# Side-chain swaps in a minibinder against archaeal endonuclease III

This site on endonuclease III, a DNA repair enzyme, is mostly polar: amides, hydroxyls, basic side chains and loop backbone surround only a few hydrocarbon groups. The chemical problem is to cover such a surface while replacing the hydrogen bonds it would otherwise make with water.

The archaeal target: MVESDEEKIRRINQELKEYYGEPEQPTEMSGIDYLVETILSQNTNDINRDKAFQNLKEKYGDNWKTVENADYEELTDTIRIAGLGPTKAERIQKALEIIREDQGEYSIDFIEDMSIEEGKKWLTEIPGIGPKTAAIILCFHFDKPVMPVDTHVHRVSKRLGIIPETASRTKAHDILEEKVPDDIKYEFHRLLIDHGREHCKAQNPTCEEGPLGEECAPIGEK

The starting minibinder, 65 residues long: QPPIDRRDGVAELRRILDDGDENAAAAFVERLIARYPADHEEYKYFVAVMDYMLQYGIDLPPDLQ

Backbone model:
Amino acid sequence: MVESDEEKIRRINQELKEYYGEPEQPTEMSGIDYLVETILSQNTNDINRDKAFQNLKEKYGDNWKTVENADYEELTDTIRIAGLGPTKAERIQKALEIIREDQGEYSIDFIEDMSIEEGKKWLTEIPGIGPKTAAIILCFHFDKPVMPVDTHVHRVSKRLGIIPETASRTKAHDILEEKVPDDIKYEFHRLLIDHGREHCKAQNPTCEEGPLGEECAPIGEK
Amino acid sequence: QPPIDRRDGVAELRRILDDGDENAAAAFVERLIARYPADHEEYKYFVAVMDYMLQYGIDLPPDLQ
């Protein structure tokens, strides 16, 4: 019997999970904290992101009004370890301003009640937040059935034949959101990244040594 | 301040991001723009290029070329 797209995706997800382990669940935090942490995570590693966020909390506590109104140079210095300090400080203060003006408080919890399309649109109007970042916030914090697509997810999904070889990253978001079952979107995203880093690499893939064998090999190498 | 060759910078950033190494991309961009204040046109340009590639893929729209 021919394997359906859903059956294929669930099989691959299970094989990856058995090999890489159960992905860690996202750390529980308020939506506004997660948004700020996500801005800090842009173009930096997890260690430096965590240090920058810790510095921010030690300096300003949970007082987002104080952060919005902080001296720009002081805020820049506080988060400098994350890299791009001037840009990220500007983005954080602008995001806080947008949220306060829109909601009258420092909270993004209203997104819980939005459709996925409305949530994506609202989030992407914040400077520095694009489709991938918006999808991450919706999926990781709001537990909405969206599929974030980075370079690993894009490459691995193409090689597995889940999306067409010609699919842009933007189109991949739409296709994977439709094809990947809601209950595994988060873990599949995480496992595809692990696989793209470990075996299904852009350069020098080691697919035959990995959990999916040649199924994930580049098309021209199958 | 003398301009950085945008084509060379974009080409190297594209190469790094095609490999999915976001840490290397960030380090490269920070070195590239280190000579500029944050309000400088070239600083803003390379940050916008990196943001676009991370969110949408490595093919830049005409307004970022």
């Amino acid at each position: 019997m021919v394997e359906s797209d859903e059956e294929k995706i669930r099989r691959i997800n299970q094989e990856l999970k058995e090999y890489y382990g159960e992905p860690e669940q996202p750390t529980e935090m308020s939506g506004i904290d997660y948004l700020v942490e996500t801005i800090l995570s842009q173009n930096t590693n997890d260690i430096n992101r965590d240090k920058a966020f810790q510095n921010l909390k030690e300096k300003y506590g949970d007082n987002w009004k104080t952060v919005e109104n902080a001296d720009y140079e002081e805020l820049t210095d506080t988060i400098r370890i994350a890299g791009l300090g001037p840009t990220k400080a500007e983005r954080i203060q602008k995001a806080l301003e947008i949220i306060r003006e829109d909601q009258g408080e420092y909270s993004i919890d209203f997104i819980e009640d939005m459709s996925i399309e409305e949530g994506k649109k609202w989030l992407t109007e914040i400077p520095g937040i694009g489709p991938k970042t918006a999808a991450i916030i919706l999926c990781f914090h709001f537990d909405k059935p969206v599929m974030p697509v980075d370079t690993h997810v894009h490459r691995v999904s193409k090689r597995l034949g889940i999306i067409p070889e010609t699919a842009s990253r933007t189109k991949a978001h739409d296709i994977l959101e439709e094809k990947v079952p809601d209950d595994i979107k988060y873990e599949f995203h995480r496992l595809l990244i692990d696989h793209g880093r470990e075996h299904c690499k852009a350069q020098n893939p080691t697919c035959e040594e990995g959990p999916l064998g040649e199924e994930c090999a580049p098309i021209g190498e199958k | 301040q003398p301009p950085i060759d945008r084509r060379d910078g974009v080409a190297e950033l594209r190469r790094i991001l095609d490999d999915g190494d976001e840490n290397a991309a960030a380090a490269f961009v920070e070195r590239l723009i280190a000579r500029y204040p944050a309000d400088h046109e070239e600083y803003k340009y390379f940050v916008a290029v990196m943001d676009y590639m991370l969110q949408y893929g490595i093919d830049l729209p005409p307004d970022l070329q």

Every structure and every effect on binding described here comes from computation, not experiment. Swapped residues always belong to the binder, and each round is compared with the running best, initially the starting design.

## Glutamate in place of Met50

Here glutamate in place of Met50 is examined, and predicted binding is greatly diminished by it. The methionine, on helix 3, rests against the target's Asn43, whereas the variant cannot be placed reliably. A plausible cause is the cost of burying a carboxylate where a neutral, flexible chain fits.

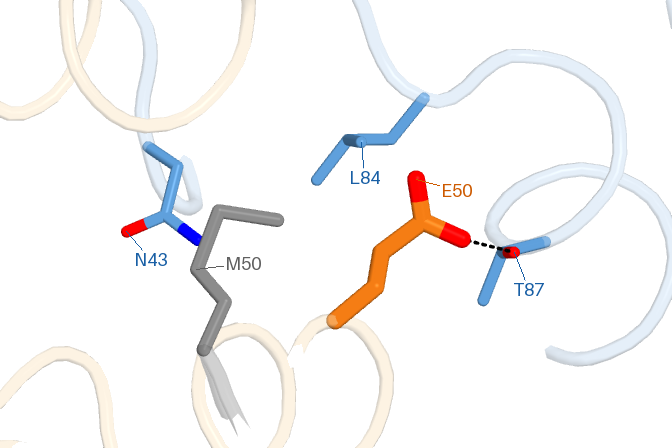
Glutamate in place of Met50 near target Asn43, Leu84 and Thr87, with the old side chain gray, the new one orange and target residues blue. Here and below, any dashes link polar atoms that lie close in one sampled model; only those that persist from model to model count as bonds in the text.

## Arginine in place of Tyr43

Modelled binding with arginine in place of Tyr43 worsens sharply. This helix 3 tyrosine hydrogen-bonds to the target's Thr87, and no dependable complex emerges with arginine. Although arginine also donates hydrogen bonds, its shape and charge may suit this spot poorly.

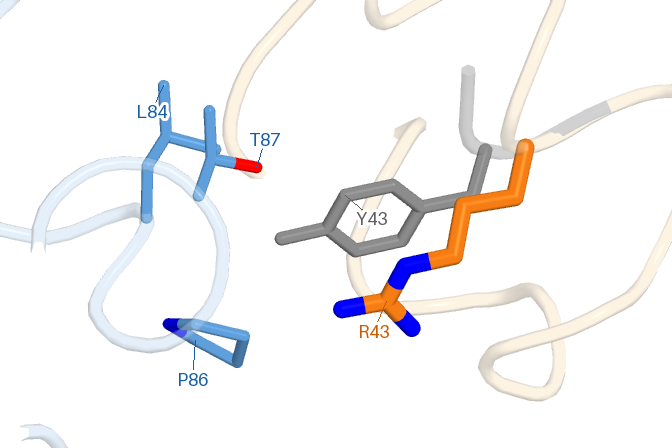
Arginine in place of Tyr43, laid onto the earlier pose beside target Leu84, Pro86 and Thr87.

## Tryptophan in place of Gly57

With tryptophan in place of Gly57, the design is predicted to bind far better. The loop glycine only grazes the target's Arg169. Tryptophan lies against target Lys132, Val149, Asp150, Thr151, His154 and Arg169, hydrogen-bonds to His154, and bonds through its backbone to His173. The broad ring probably fills space that glycine leaves empty.

The binder also shifts. Its Glu22 gives up a salt bridge to target Lys132, escapes the like charge of Asp150 and bonds to His152. The binder's Ala26 gains a backbone hydrogen bond to target Asn43, while its Asn23 loses a bond to target Asn45. This variant becomes the running best.

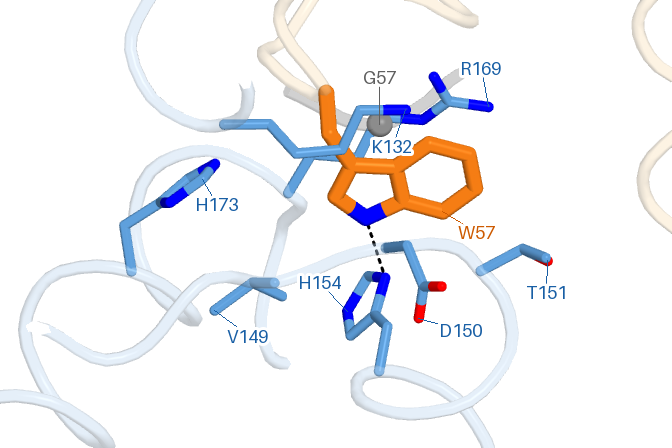
Tryptophan in place of Gly57, with the old binder laid onto the new pose, among target Lys132, His154, Arg169 and His173.

## Leucine in place of Asp51

This round examines leucine in place of Asp51, which severely weakens computed binding. The helix 3 aspartate forms a salt bridge with the target's Arg91, and the leucine variant finds no credible pose. Leucine branches similarly but has no charge, which suggests that the ion pair matters.

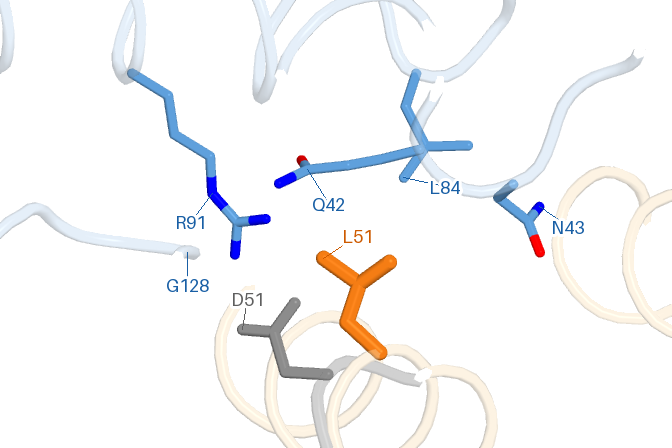
Leucine in place of Asp51, overlaid on the earlier pose near target Gln42, Asn43 and Arg91.

## Glutamate in place of Gln55

Predicted binding with glutamate in place of Gln55 worsens greatly. The helix 3 glutamine contacts target Gln42 and bonds through its backbone to Thr133. Glutamate hydrogen-bonds to the backbone of target Gly130, Lys132 and Thr133, but the binder moves, and its Glu22 and Ala26 lose their bonds to target His152 and Asn43. Attractive local bonds apparently fail to repay the disruption elsewhere.

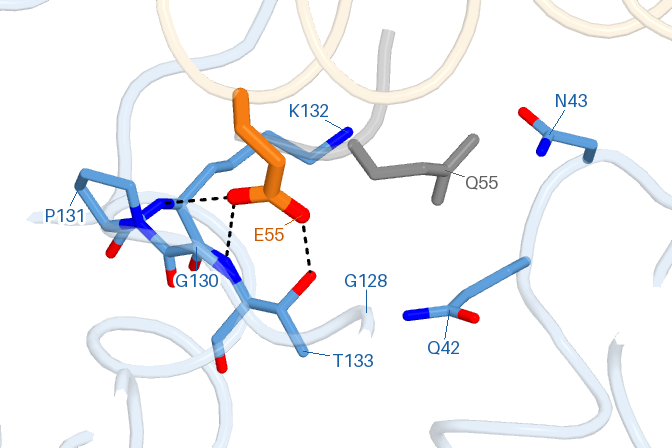
Glutamate in place of Gln55, with target Gln42, Gly130, Lys132 and Thr133.

## Isoleucine in place of Glu30

The variant with isoleucine in place of Glu30 is expected to bind far worse. From helix 2, the glutamate lies over target Gly83 and Leu84 and hydrogen-bonds to the Leu84 backbone. An isoleucine side chain cannot make that bond, which may be why its complex is too uncertain to interpret.

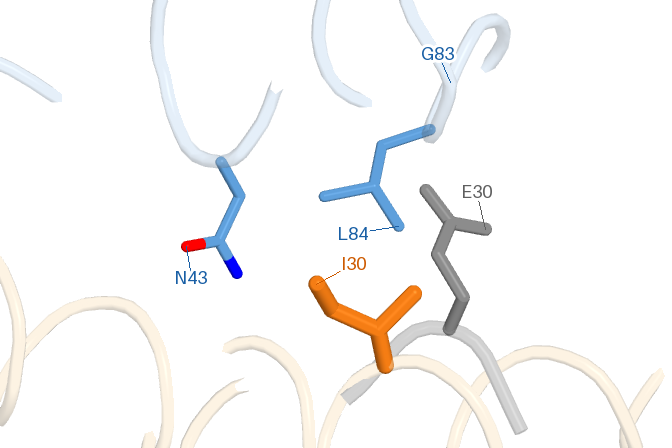
Isoleucine in place of Glu30, beside target Asn43, Gly83 and Leu84.

## Tryptophan in place of Tyr43

Here tryptophan in place of Tyr43 is tried, and modelled binding is much diminished. The hydrogen bond to target Thr87 gives way to a glancing contact, and the binder's Ala38 leaves target Pro86, although its Asp19 now meets target Gln203. Taken with the arginine result, this suggests that tyrosine's particular size and hydroxyl placement count.

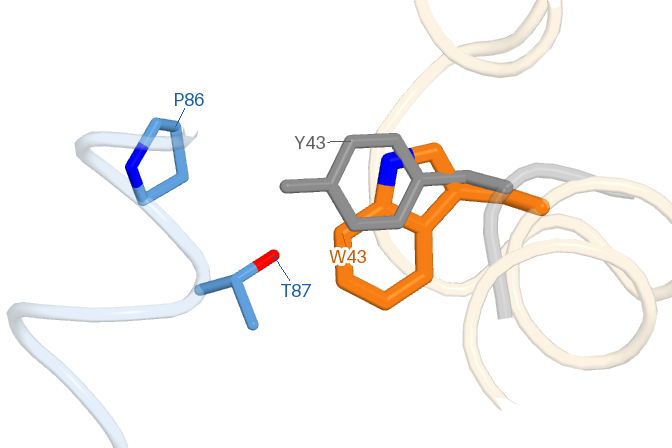
Tryptophan in place of Tyr43, next to target Pro86 and Thr87.

## Tyrosine in place of Asp19

Computed binding with tyrosine in place of Asp19 holds about level. The helix 1 aspartate only skims target Ala202 and Gln203. Tyrosine settles against Gln203, while the binder's Glu22 loses its packing with target His152. The exchange seems to bring no net benefit, and Asp19 stays.

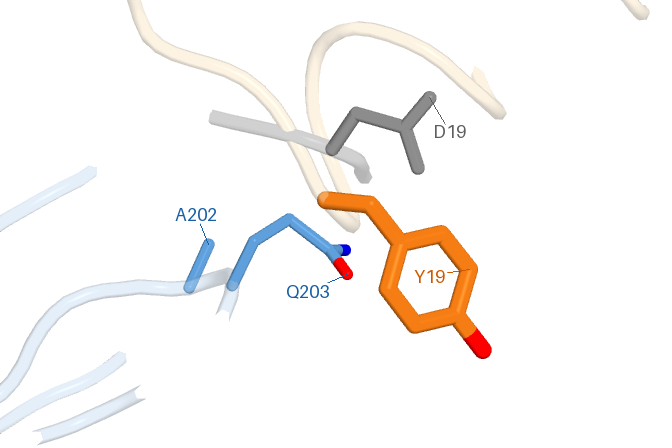
Tyrosine in place of Asp19, near target Ala202 and Gln203.

## Methionine in place of Glu30

For the variant with methionine in place of Glu30, the predicted interface is far weaker. No trustworthy pose replaces the glutamate's hold on target Gly83 and Leu84. Since flexible methionine fares poorly just as branched isoleucine does, the missing carboxylate is a likelier explanation than shape alone.

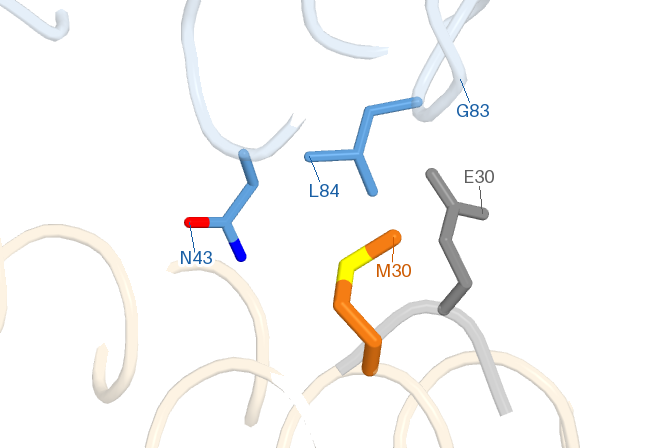
Methionine in place of Glu30, with target Asn43, Gly83 and Leu84.

## Tyrosine in place of Glu22

This round tests tyrosine in place of Glu22, and expected binding falls steeply. In the running best, this helix 2 glutamate touches target Thr151 and His152 and hydrogen-bonds to the histidine. The variant has no reliable placement, perhaps because a rigid, neutral ring cannot reproduce that polar fit.

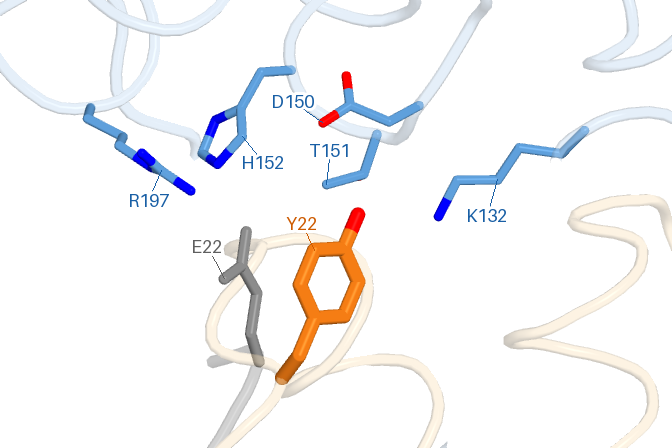
Tyrosine in place of Glu22, among target Thr151, His152 and Arg197.

## Aspartate in place of Glu22

Modelled binding with aspartate in place of Glu22 worsens. Aspartate keeps the contact with target Thr151 but loses both the packing and the hydrogen bond with His152. The charge is unchanged and the setback is smaller than with tyrosine, so acidity and reach probably both contribute.

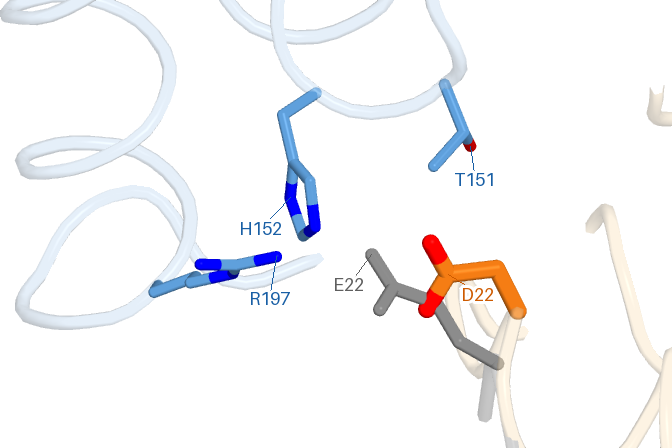
Aspartate in place of Glu22, beside target Thr151, His152 and Arg197.

## Tryptophan in place of Gln55

With tryptophan in place of Gln55, the design is computed to bind far worse. The ring keeps contact with target Gln42, leans on Thr38 and Thr133, and bonds to the Gly128 backbone. As with glutamate here, however, the binder's Glu22 and Ala26 lose their hydrogen bonds to the target. Extra contact at position 55 again seems to come at the expense of helix 2.

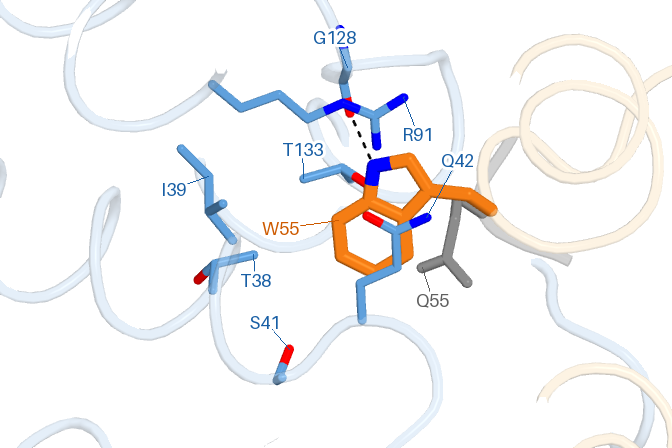
Tryptophan in place of Gln55, with target Thr38, Gln42, Gly128 and Thr133.

## Glutamate in place of Trp57

Here glutamate in place of Trp57 is examined, and it greatly reduces predicted binding. Tryptophan covers the target patch around Val149, Asp150 and His154, while the variant yields no convincing complex. Losing nonpolar surface and bringing a negative charge near Asp150 could both be responsible.

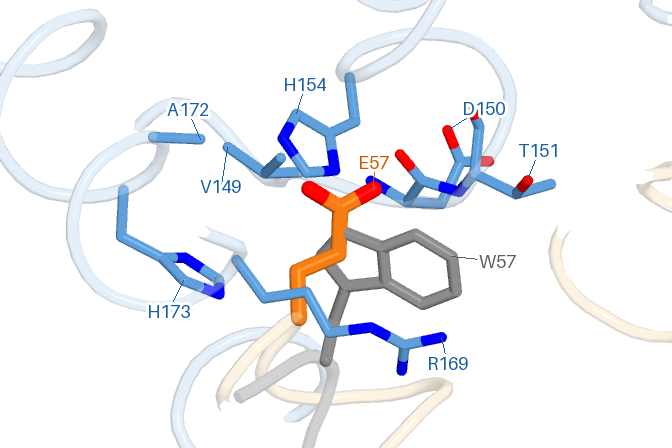
Glutamate in place of Trp57, laid onto the earlier pose near target Val149, Asp150, His154 and Arg169.

## Aspartate in place of Ile33

Computed binding with aspartate in place of Ile33 improves greatly. On helix 2, isoleucine simply rests on target Leu84, whereas aspartate hydrogen-bonds to that residue's backbone. A carboxylate is a natural partner for an exposed backbone NH, even that of a hydrophobic residue.

Distant changes may share in the gain. The backbones of binder Leu17 and Asp18 now bond to target Thr151 and Arg155, respectively. The binder's Glu22 moves from target His152 to Asn45, and its Ala26 loses the bond to target Asn43. Asp33 joins Trp57 in the running best.

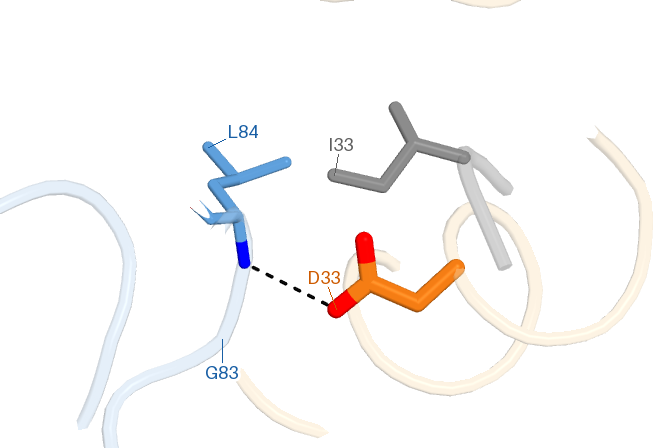
Aspartate in place of Ile33, with the old binder laid onto the new pose, beside target Gly83 and Leu84.

## Asparagine in place of Gln55

The variant with asparagine in place of Gln55 is predicted to bind about equally well. Both amides contact target Gln42, but the glutamine's current hydrogen bond to target Asn43 is exchanged for one from the binder backbone to target Thr133. A modest neutral amide appears sufficient, and Gln55 is retained.

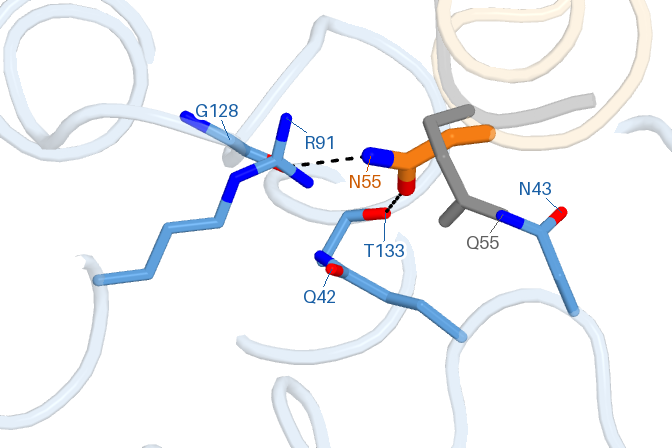
Asparagine in place of Gln55, near target Gln42, Asn43 and Thr133.

## Glutamine in place of Asp19

This round examines glutamine in place of Asp19, and modelled binding is essentially unaffected. Either residue merely brushes target His152, Ala202 and Gln203, though the binder's Asp18 gains a backbone bond to target Thr151. Position 19 again looks peripheral, and the swap is not kept.

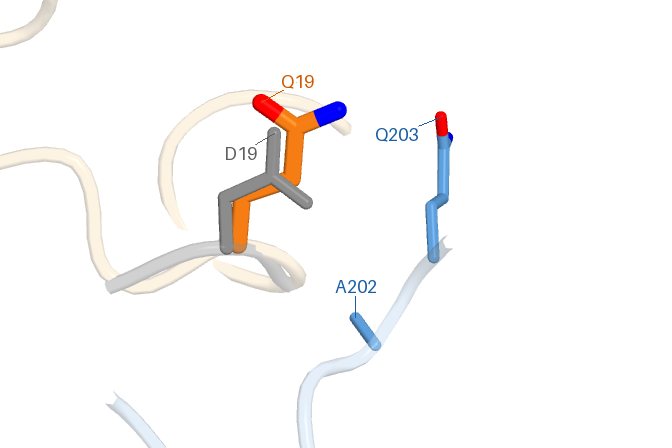
Glutamine in place of Asp19, with target Ala202 and Gln203.

## Arginine in place of Val29

Expected binding with arginine in place of Val29 worsens sharply. The helix 2 valine sits against target Gly83 and Leu84. Arginine still touches Leu84 and bonds to target Thr44 and the Asn43 backbone, but the binder's Glu22 and Tyr43 lose their packing against target Asn45 and Leu84, respectively. Accommodating a long, charged chain probably costs more than its bonds return.

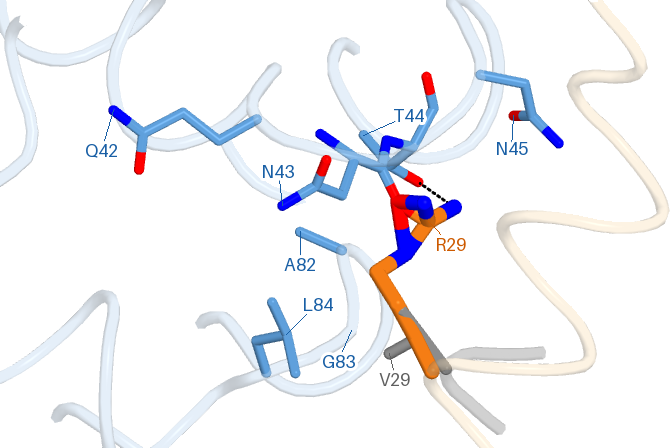
Arginine in place of Val29, among target Asn43, Thr44, Gly83 and Leu84.

## Isoleucine in place of Trp57

With isoleucine in place of Trp57, the design is computed to bind much as before. Isoleucine retains only target Lys132 and Arg169 from the ring's contacts but adds backbone hydrogen bonding to Thr170. Elsewhere, the binder's Asp18 gains a bond while its Gln55 and Tyr56 lose contacts. The new bonds may offset the smaller footprint, and Trp57 stays.

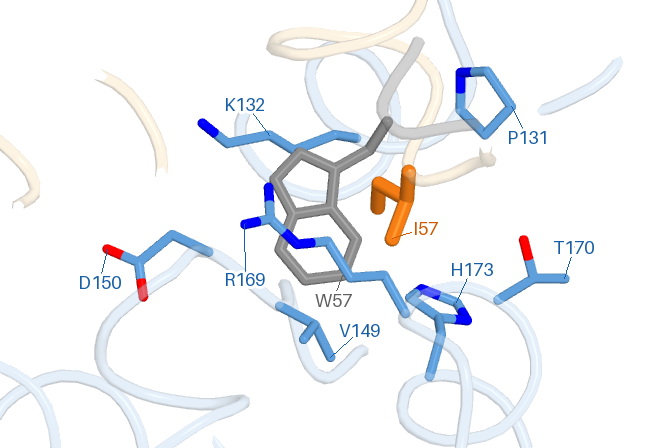
Isoleucine in place of Trp57, beside target Lys132, Arg169 and Thr170.

## The resulting design and what the predictions favor

The best design overall carries tryptophan in place of Gly57 and aspartate in place of Ile33. It is predicted to bind far better than the start, with a confidently modelled interface.

Its sequence: QPPIDRRDGVAELRRILDDGDENAAAAFVERLDARYPADHEEYKYFVAVMDYMLQYWIDLPPDLQ

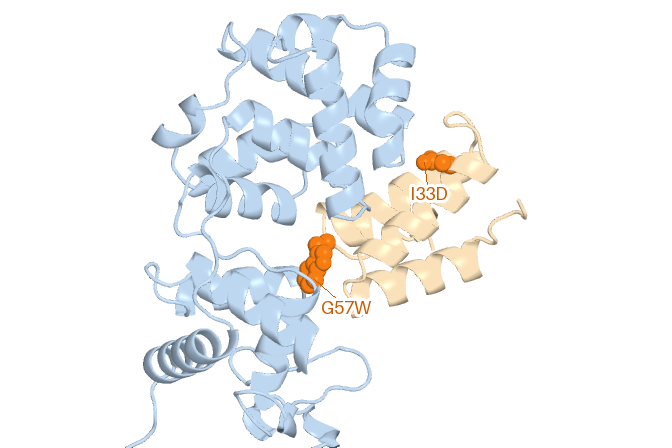
The whole final complex, with the target pale blue, the binder pale orange and the side chains that differ from the start as orange spheres.

The predictions favor a sizeable hydrophobic residue at binder position 57, against target Lys132 and Arg169, where tryptophan and isoleucine serve about equally. Around the target's Leu84 loop, they favor aspartate at 33 to bond with the backbone and compact valine at 29. Glu30 is preferred over the hydrophobic alternatives, although those comparisons predate Asp33 and it is not among the final contacts.

On helix 3, the favored pairings are Tyr43 with target Thr87, Met50 with target Asn43 and Leu84, Asp51 with target Arg91, and a neutral amide at 55 with target Gln42. Position 22 does best as glutamate, which ends up in a salt bridge with target Arg197, while position 19 tolerates change.

The models disfavor glutamate at 50, 55 or 57, arginine at 29 or 43, and tryptophan at 43 or 55. They also discourage judging a swap by its own new contacts, since on this target local gains often come with losses elsewhere in the interface.